Biochemist: The target is the DNA-protecting protein DprA from Eubacteriales: MKLKYWLWLTQISYIGVVTANKLMDCMGDPQVVFEADEKTLRQTGILNKRQLRSIVENHDMVLAETIINNCRTLGISIMTKADTCYPDRAKYFDDAPIVLYYKGTPERKKRAVGIVGARRCTQETKKQVIKIISQYVSKGYSIISGMAKGVDSYAHTVAINNDGYTVAIVGNGLDICYPSEHDKLMQKIQNKGLLLSEYPPGTIPARYRFPQRNRLISAWSDEIVVIGAGKGSGAFITADYGDKYGHKVLYM

The starting design is a 66-residue minibinder: MFRNYEEAIRYHFAVFIYFFEDAEDDEELEEAIEDFIEWFYYEYGDFYDEEEFRRALREFYYYYFR

Structure prediction before any mutation:
Amino acid sequence: MKLKYWLWLTQISYIGVVTANKLMDCMGDPQVVFEADEKTLRQTGILNKRQLRSIVENHDMVLAETIINNCRTLGISIMTKADTCYPDRAKYFDDAPIVLYYKGTPERKKRAVGIVGARRCTQETKKQVIKIISQYVSKGYSIISGMAKGVDSYAHTVAINNDGYTVAIVGNGLDICYPSEHDKLMQKIQNKGLLLSEYPPGTIPARYRFPQRNRLISAWSDEIVVIGAGKGSGAFITADYGDKYGHKVLYM
Amino acid sequence: MFRNYEEAIRYHFAVFIYFFEDAEDDEELEEAIEDFIEWFYYEYGDFYDEEEFRRALREFYYYYFR
Repeated sequence: MKLKYWLWLTQISYIGVVTANKLMDCMGDPQVVFEADEKTLRQTGILNKRQLRSIVENHDMVLAETIINNCRTLGISIMTKADTCYPDRAKYFDDAPIVLYYKGTPERKKRAVGIVGARRCTQETKKQVIKIISQYVSKGYSIISGMAKGVDSYAHTVAINNDGYTVAIVGNGLDICYPSEHDKLMQKIQNKGLLLSEYPPGTIPARYRFPQRNRLISAWSDEIVVIGAGKGSGAFITADYGDKYGHKVLYM
Repeated sequence: MFRNYEEAIRYHFAVFIYFFEDAEDDEELEEAIEDFIEWFYYEYGDFYDEEEFRRALREFYYYYFR
């Protein structure tokens, strides 16, 4: 089973997502990276001295196996970039996660729209969300958002109420509901769509994880709609990644 | 693949704004710096001279918000 090598690579000190993707592009398989000698790894030209040492000296699979076992116990599924359920539209960016955690049912055939915006919905914003989400659902789009307060959670709710498919991408392990008041929403999304996270079980939310998460909302979408975003909103991070990924970004 | 930390901050300016725009005192500024560095490390792994990166982040903060 090759899954442990994918997890191992995600847990190596000094190896970020971009470096992991460069290694995968060059060597094709995390097991090949694991089994490579120092000369082979150096010859890739991808790694500095510290990164090289980190890979060569870290062959402990205990953490990877612990993550696999915890996911099994908690009903959390794992996908890698090699799995067919990993959408092609999300796979080819330099910063695409090589491993993702999920609950629910992956869908890769539908077009997808990322919905981000204000943390607090005015009545006008709520009307906009209803109109926009209903239109996208009627066209067969998946609704991608982050389950945050405001536009995110309302977009999920409208999608569910319209019998649409929705994906929540979160900044914490899937054994944690954040914000805690969204427990019912989280269960509904799991049943009607997909909960997705870059982080293994036990990972608590942290401020620096939300920009990481926001890039995935963009990467997993064909287009982005920003609704009612004010200053300081994480929505602009998602929009900026949309521009960098070549997506259409609409501001409402 | 940035040539320097200034280029990295400009490339990811939306992330910089997100962490720094609401910082009002030295403690909040240091928290913003730590958040940006943690985020950057996750994306890119090993990074430039950390002291120089921290200094560049402070300079960007004062230029854009003070």

How does it sit?

Structural biologist: On its first helix, A14, V15, Y18 and F19 cover a patch around target P211 and I237. On its second, Y42 and E43 form backbone hydrogen bonds with target V17, and E43 also with V18. Binder D35, E43 and D46 form salt bridges with target R207, R215 and R50, respectively. All structures, and all effects of edits on binding, are computed rather than measured. This design is the reference until a variant betters it.

Biochemist: What do the binder edits H12→R and D35→A do together?

Structural biologist: H12 grazes target Y241, and D35 pairs with target R207. The modelled interface deteriorates sharply, and no reliable binding arrangement emerges. Removing a salt bridge while adding positive charge may suit this basic surface poorly, but the edits' effects cannot be separated.

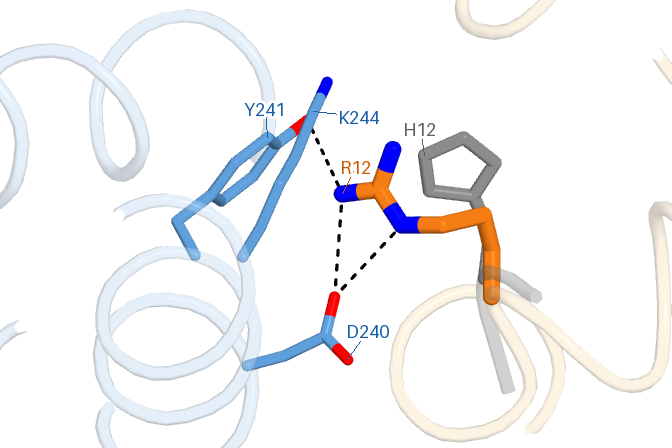
H12→R near target D240, Y241 and K244, with the old side chain gray, the new one orange and target residues blue. Here and below, any dashes link polar atoms that lie close in one sampled model; some don't hold up in repeat predictions, and the text doesn't count them.

Biochemist: And V15→T?

Structural biologist: V15 rests against target P211 and I237. The edit is predicted to be very damaging. The binder cannot be placed with confidence, perhaps because a hydroxyl replaces a methyl against a nonpolar patch.

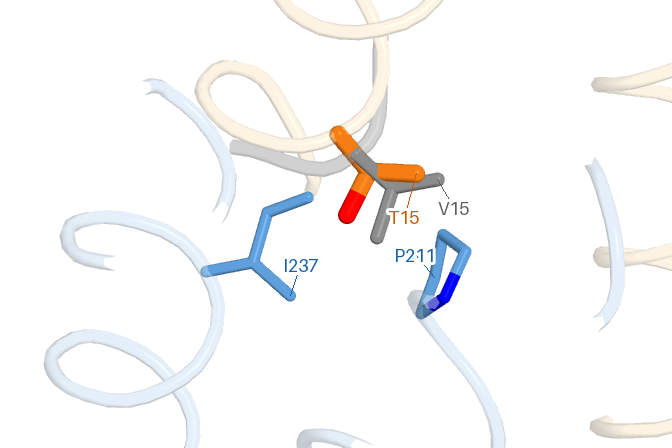
V15→T beside target P211 and I237.

Biochemist: What about E31→R with E43→V?

Structural biologist: E31 has no lasting target contact, while E43 pairs with target R215 but lies near the like-charged D95. The modelled interface improves, making this the reference. Binder V43 keeps the backbone bonds, and R31 stays free. Relieving repulsion may outweigh losing the salt bridge, though neither edit is tested alone.

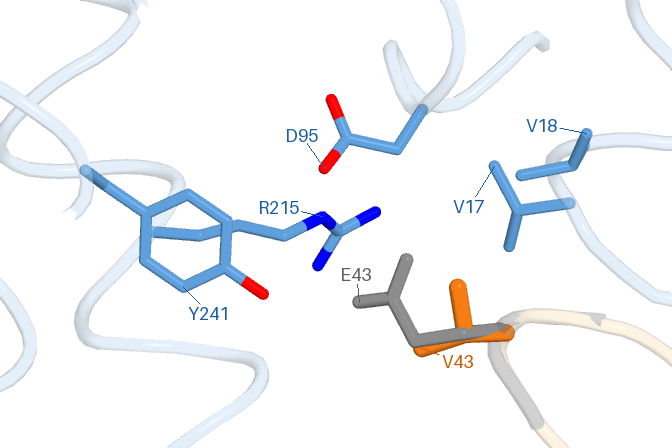
E43→V among target V17, V18, D95 and R215.

Biochemist: How does V15→T fare on this reference?

Structural biologist: The valine still touches target P211 and I237. Here the edit is predicted to be tolerated, though it is not kept. Threonine retains only P211, and binder D35 stops packing against target R207. The contacts don't explain the different outcome; the improved background may be more forgiving.

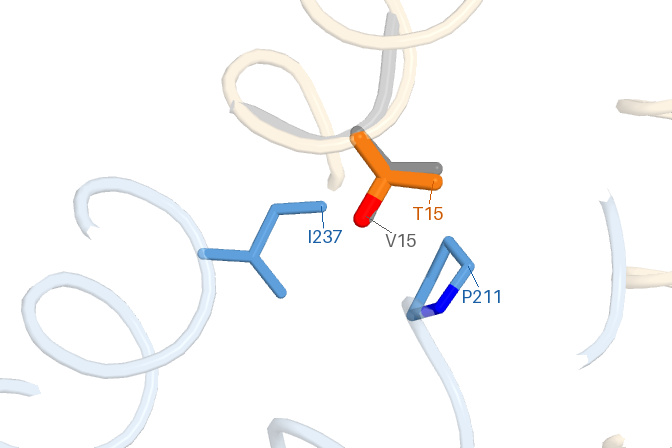
V15→T with target P211 and I237.

Biochemist: And N4→S?

Structural biologist: N4 lies in a loop with no persistent target contact. The edit is predicted to be harmless, and the reference stands. Serine is equally unengaged, which probably explains this, although binder D46 loses its packing against target R50.

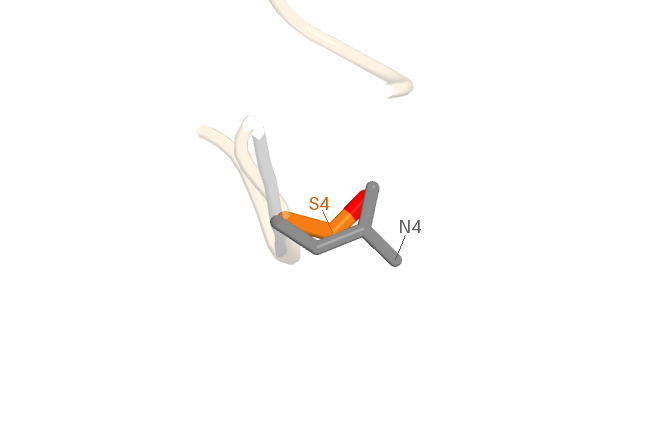
N4→S, with no target residue close enough to draw.

Biochemist: Suppose Y11→N, H12→Y, Y41→W and Y42→N come together?

Structural biologist: Y11, H12 and Y41 meet target K244, Y241 and Y14, respectively. Y42 nestles among target V17, E198, Y199 and Q212, hydrogen-bonding to E198. This combination is expected to hurt badly. Binder Y12 packs against target Y241 and Y44 gains a bond to target T19, but W41 only brushes target G16, and both asparagines keep just backbone bonds. Lost aromatic packing is a plausible cause.

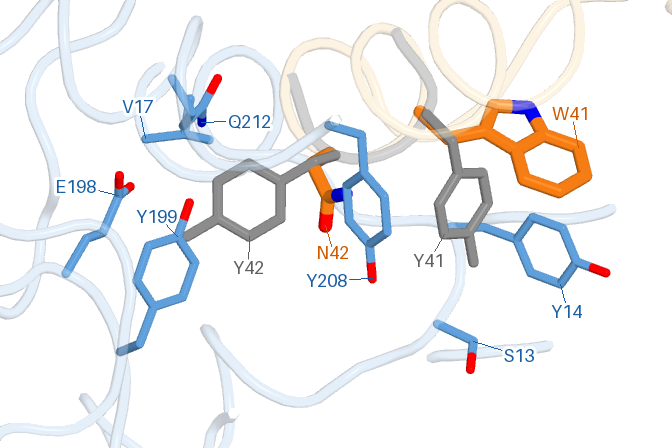
Y42→N and Y41→W near target Y14, V17, E198 and Y199.

Biochemist: What about Y42→Q alone?

Structural biologist: It replaces that same ring between target V17 and Q212. The modelled interface holds level, so the reference keeps tyrosine. Glutamine preserves the backbone bond, hydrogen-bonds to target Y199 and the Y208 backbone, and lies against Y208 and Q212. Binder W39 also gains a bond to target Q212. These polar contacts may compensate for the ring.

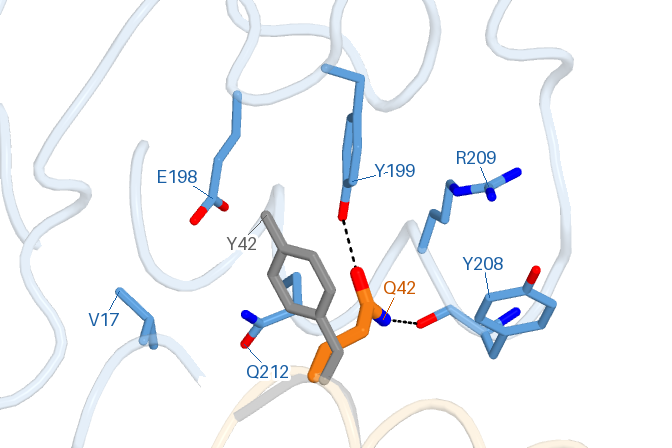
Y42→Q among target V17, Y199, Y208 and Q212.

Biochemist: And V15→L, Y18→E, Y42→T and Y44→H?

Structural biologist: V15 and Y18 cover target P211 and I237, Y42 sits by target E198, and Y44 touches target V18. The set is predicted to be severely harmful. No dependable placement remains. Stripping away aromatic packing and putting charge on a nonpolar patch could both contribute.

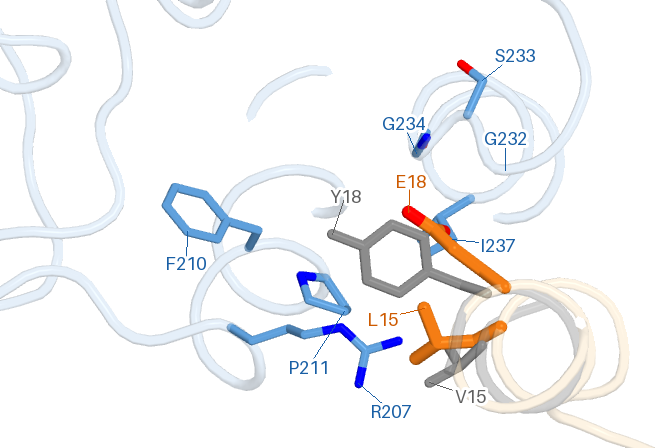
Y18→E and V15→L, laid onto the reference pose, near target P211, G234 and I237.

Biochemist: What does E21→V do?

Structural biologist: E21 hydrogen-bonds to the backbone of target G232. The edit is predicted to be advantageous and joins the reference. Valine makes no consistent contact, while binder H12 now settles against target Y241. Shedding a charge that is costly to desolvate might help, but the contacts leave the reason unclear.

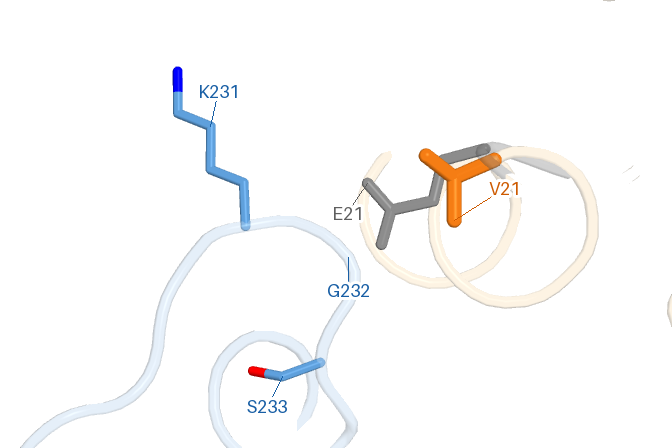
E21→V near target K231, G232 and S233.

Biochemist: How about A14→P with Y18→F?

Structural biologist: A14 touches target F236, I237 and D240. Y18 spans target P211, S233, G234 and I237, with a backbone hydrogen bond to R207. The pair is predicted to be tolerated, but is not carried forward. Only the F236 and S233 contacts go, suggesting that the ring matters more than its hydroxyl.

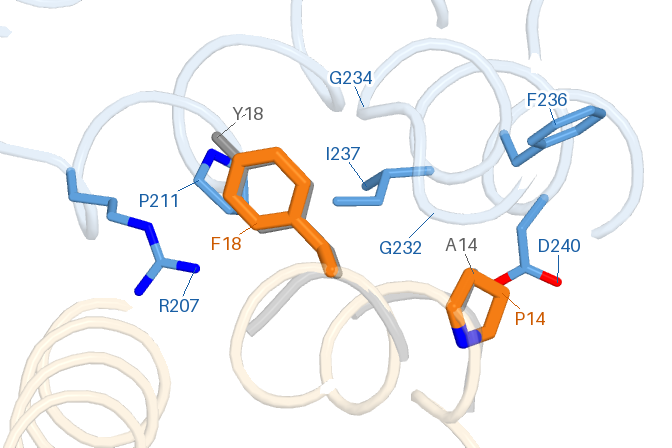
Y18→F and A14→P near target P211, F236, I237 and D240.

Biochemist: And A14→P by itself?

Structural biologist: Alanine again starts against target F236, I237 and D240. The modelled interface is about as good, and the reference stays. Proline loses F236, and binder Y18 loses target S233 even with its hydroxyl. The remaining packing apparently suffices, despite proline's tendency to strain helices.

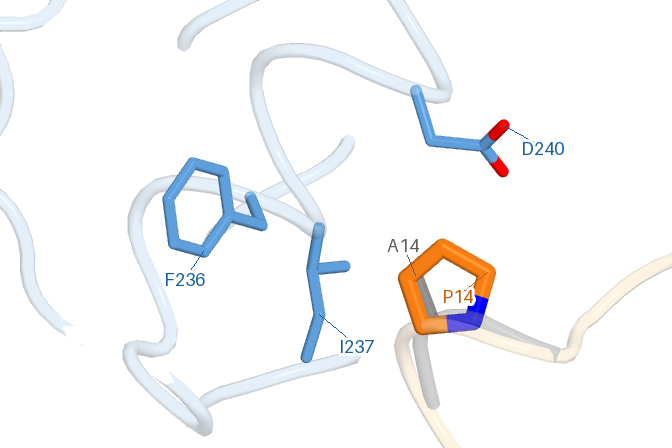
A14→P beside target F236, I237 and D240.

Biochemist: What happens with W39→F?

Structural biologist: W39 leans on target P211 and Q212. The edit is expected neither to help nor to hurt, and is not adopted. Phenylalanine keeps both contacts, so a smaller ring seems enough, though binder Y18 loses its bond to target R207.

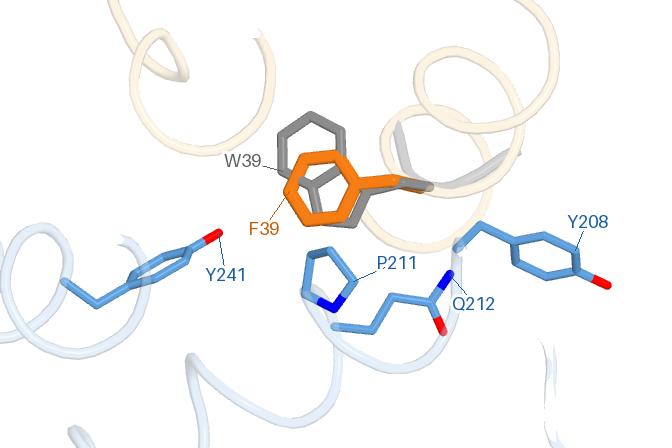
W39→F beside target P211 and Q212.

Biochemist: And H12→M with V15→L?

Structural biologist: H12 lies against target Y241, and V15 against target P211 and I237. The modelled interface deteriorates greatly. Methionine finds no stable contact, and binder L15 and A14 both lose target I237. Leucine may be too bulky here, although the methionine could share the blame.

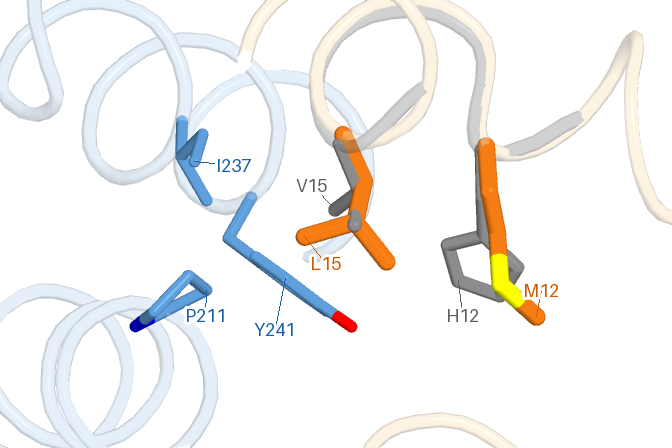
V15→L and H12→M near target P211, I237 and Y241.

Biochemist: What about F19→N with Y42→A?

Structural biologist: F19 covers target R207, Y208 and P211, while Y42 reaches target V17, E198, Y199 and Q212. This variant is predicted to be harmful. Asparagine merely skims R207, alanine keeps only its backbone bond, and binder H12 loses its packing against target Y241. Both replacements are probably too small to stand in for the rings.

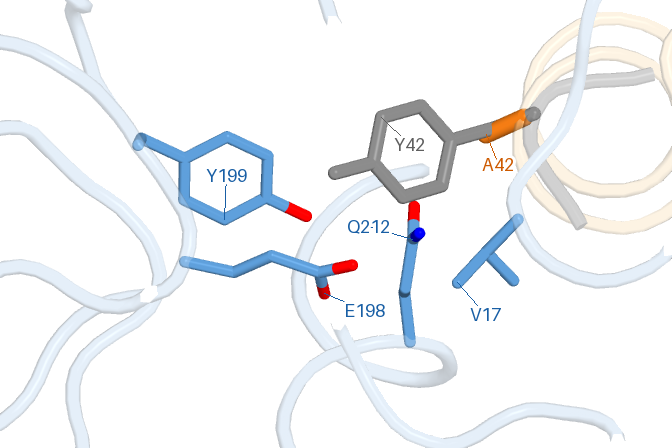
Y42→A among target V17, E198, Y199 and Q212.

Biochemist: And V43→L?

Structural biologist: V43 holds target V17 and V18 through backbone bonds. Leucine is predicted to be harmless, leaving the reference unchanged. It keeps those bonds and adds packing against target V17 and R215, apparently too little to matter alone.

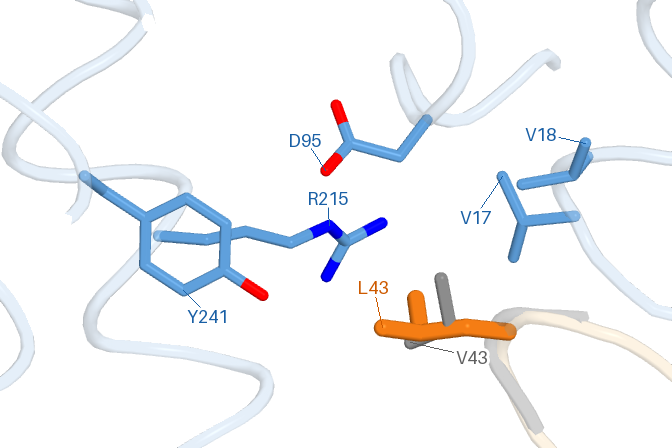
V43→L near target V17, V18 and R215.

Biochemist: What about Y18→F, V21→K, W39→F and V43→L together?

Structural biologist: Y18 and W39 both touch target P211, V21 is unengaged, and V43 makes its backbone bonds. The combination is predicted to be helpful and becomes the reference. Both phenylalanines preserve the packing, K21 reaches target G232, L43 meets target V17 and R215, and E38 gains a backbone hydrogen bond to target Q212. Position 18 loses its bond to target R207, and H12 its packing against target Y241. Small gains may add up; lysine is never tested alone, so it cannot take the credit.

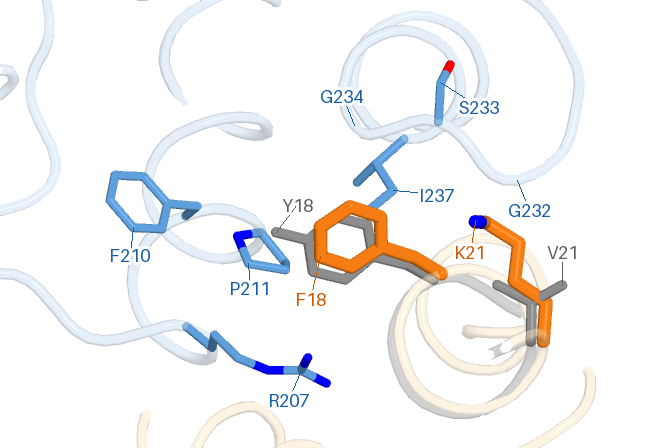
Y18→F and V21→K near target P211, G232 and I237.

Biochemist: Which design comes out best?

Structural biologist: That one, carrying Y18→F, E21→K, E31→R, W39→F and E43→L relative to the start: MFRNYEEAIRYHFAVFIFFFKDAEDDEELERAIEDFIEFFYYLYGDFYDEEEFRRALREFYYYYFR

Its modelled interface improves greatly on the starting one and is predicted with confidence.

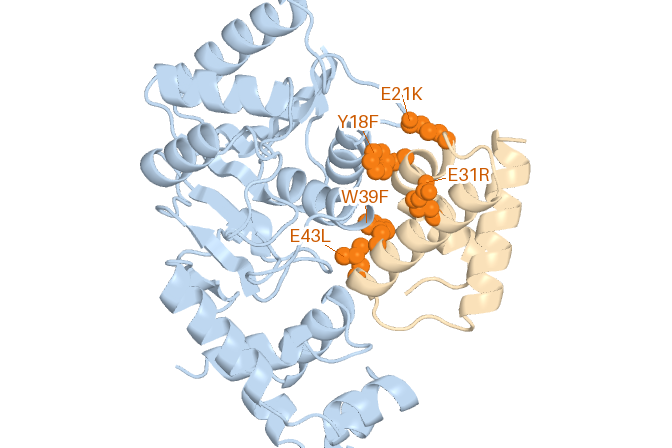
The final complex, with the target pale blue, the binder pale orange and side chains that differ from the start as orange spheres.

Biochemist: So what does this target want from a binder?

Structural biologist: The predictions favor nonpolar cover around target P211 and I237: a compact residue at binder position 14, valine at 15, and aromatic rings at 18, 19 and 39, where phenylalanine suffices. Binder positions 42 and 43 anchor to the backbone at target V17 and V18, with tyrosine or glutamine suiting 42, and valine or leucine suiting 43. Binder D35 and D46 remain paired with target R207 and R50, and Y11 with target K244.

They also favor moving away from glutamate at 21 and probably 43. Threonine at 15 is risky, depending on the background. With less certainty, since these edits come only in groups, they argue against leucine at 15, glutamate at 18, asparagine at 11 or 19, short side chains at 42, and removing D35 while adding arginine at 12.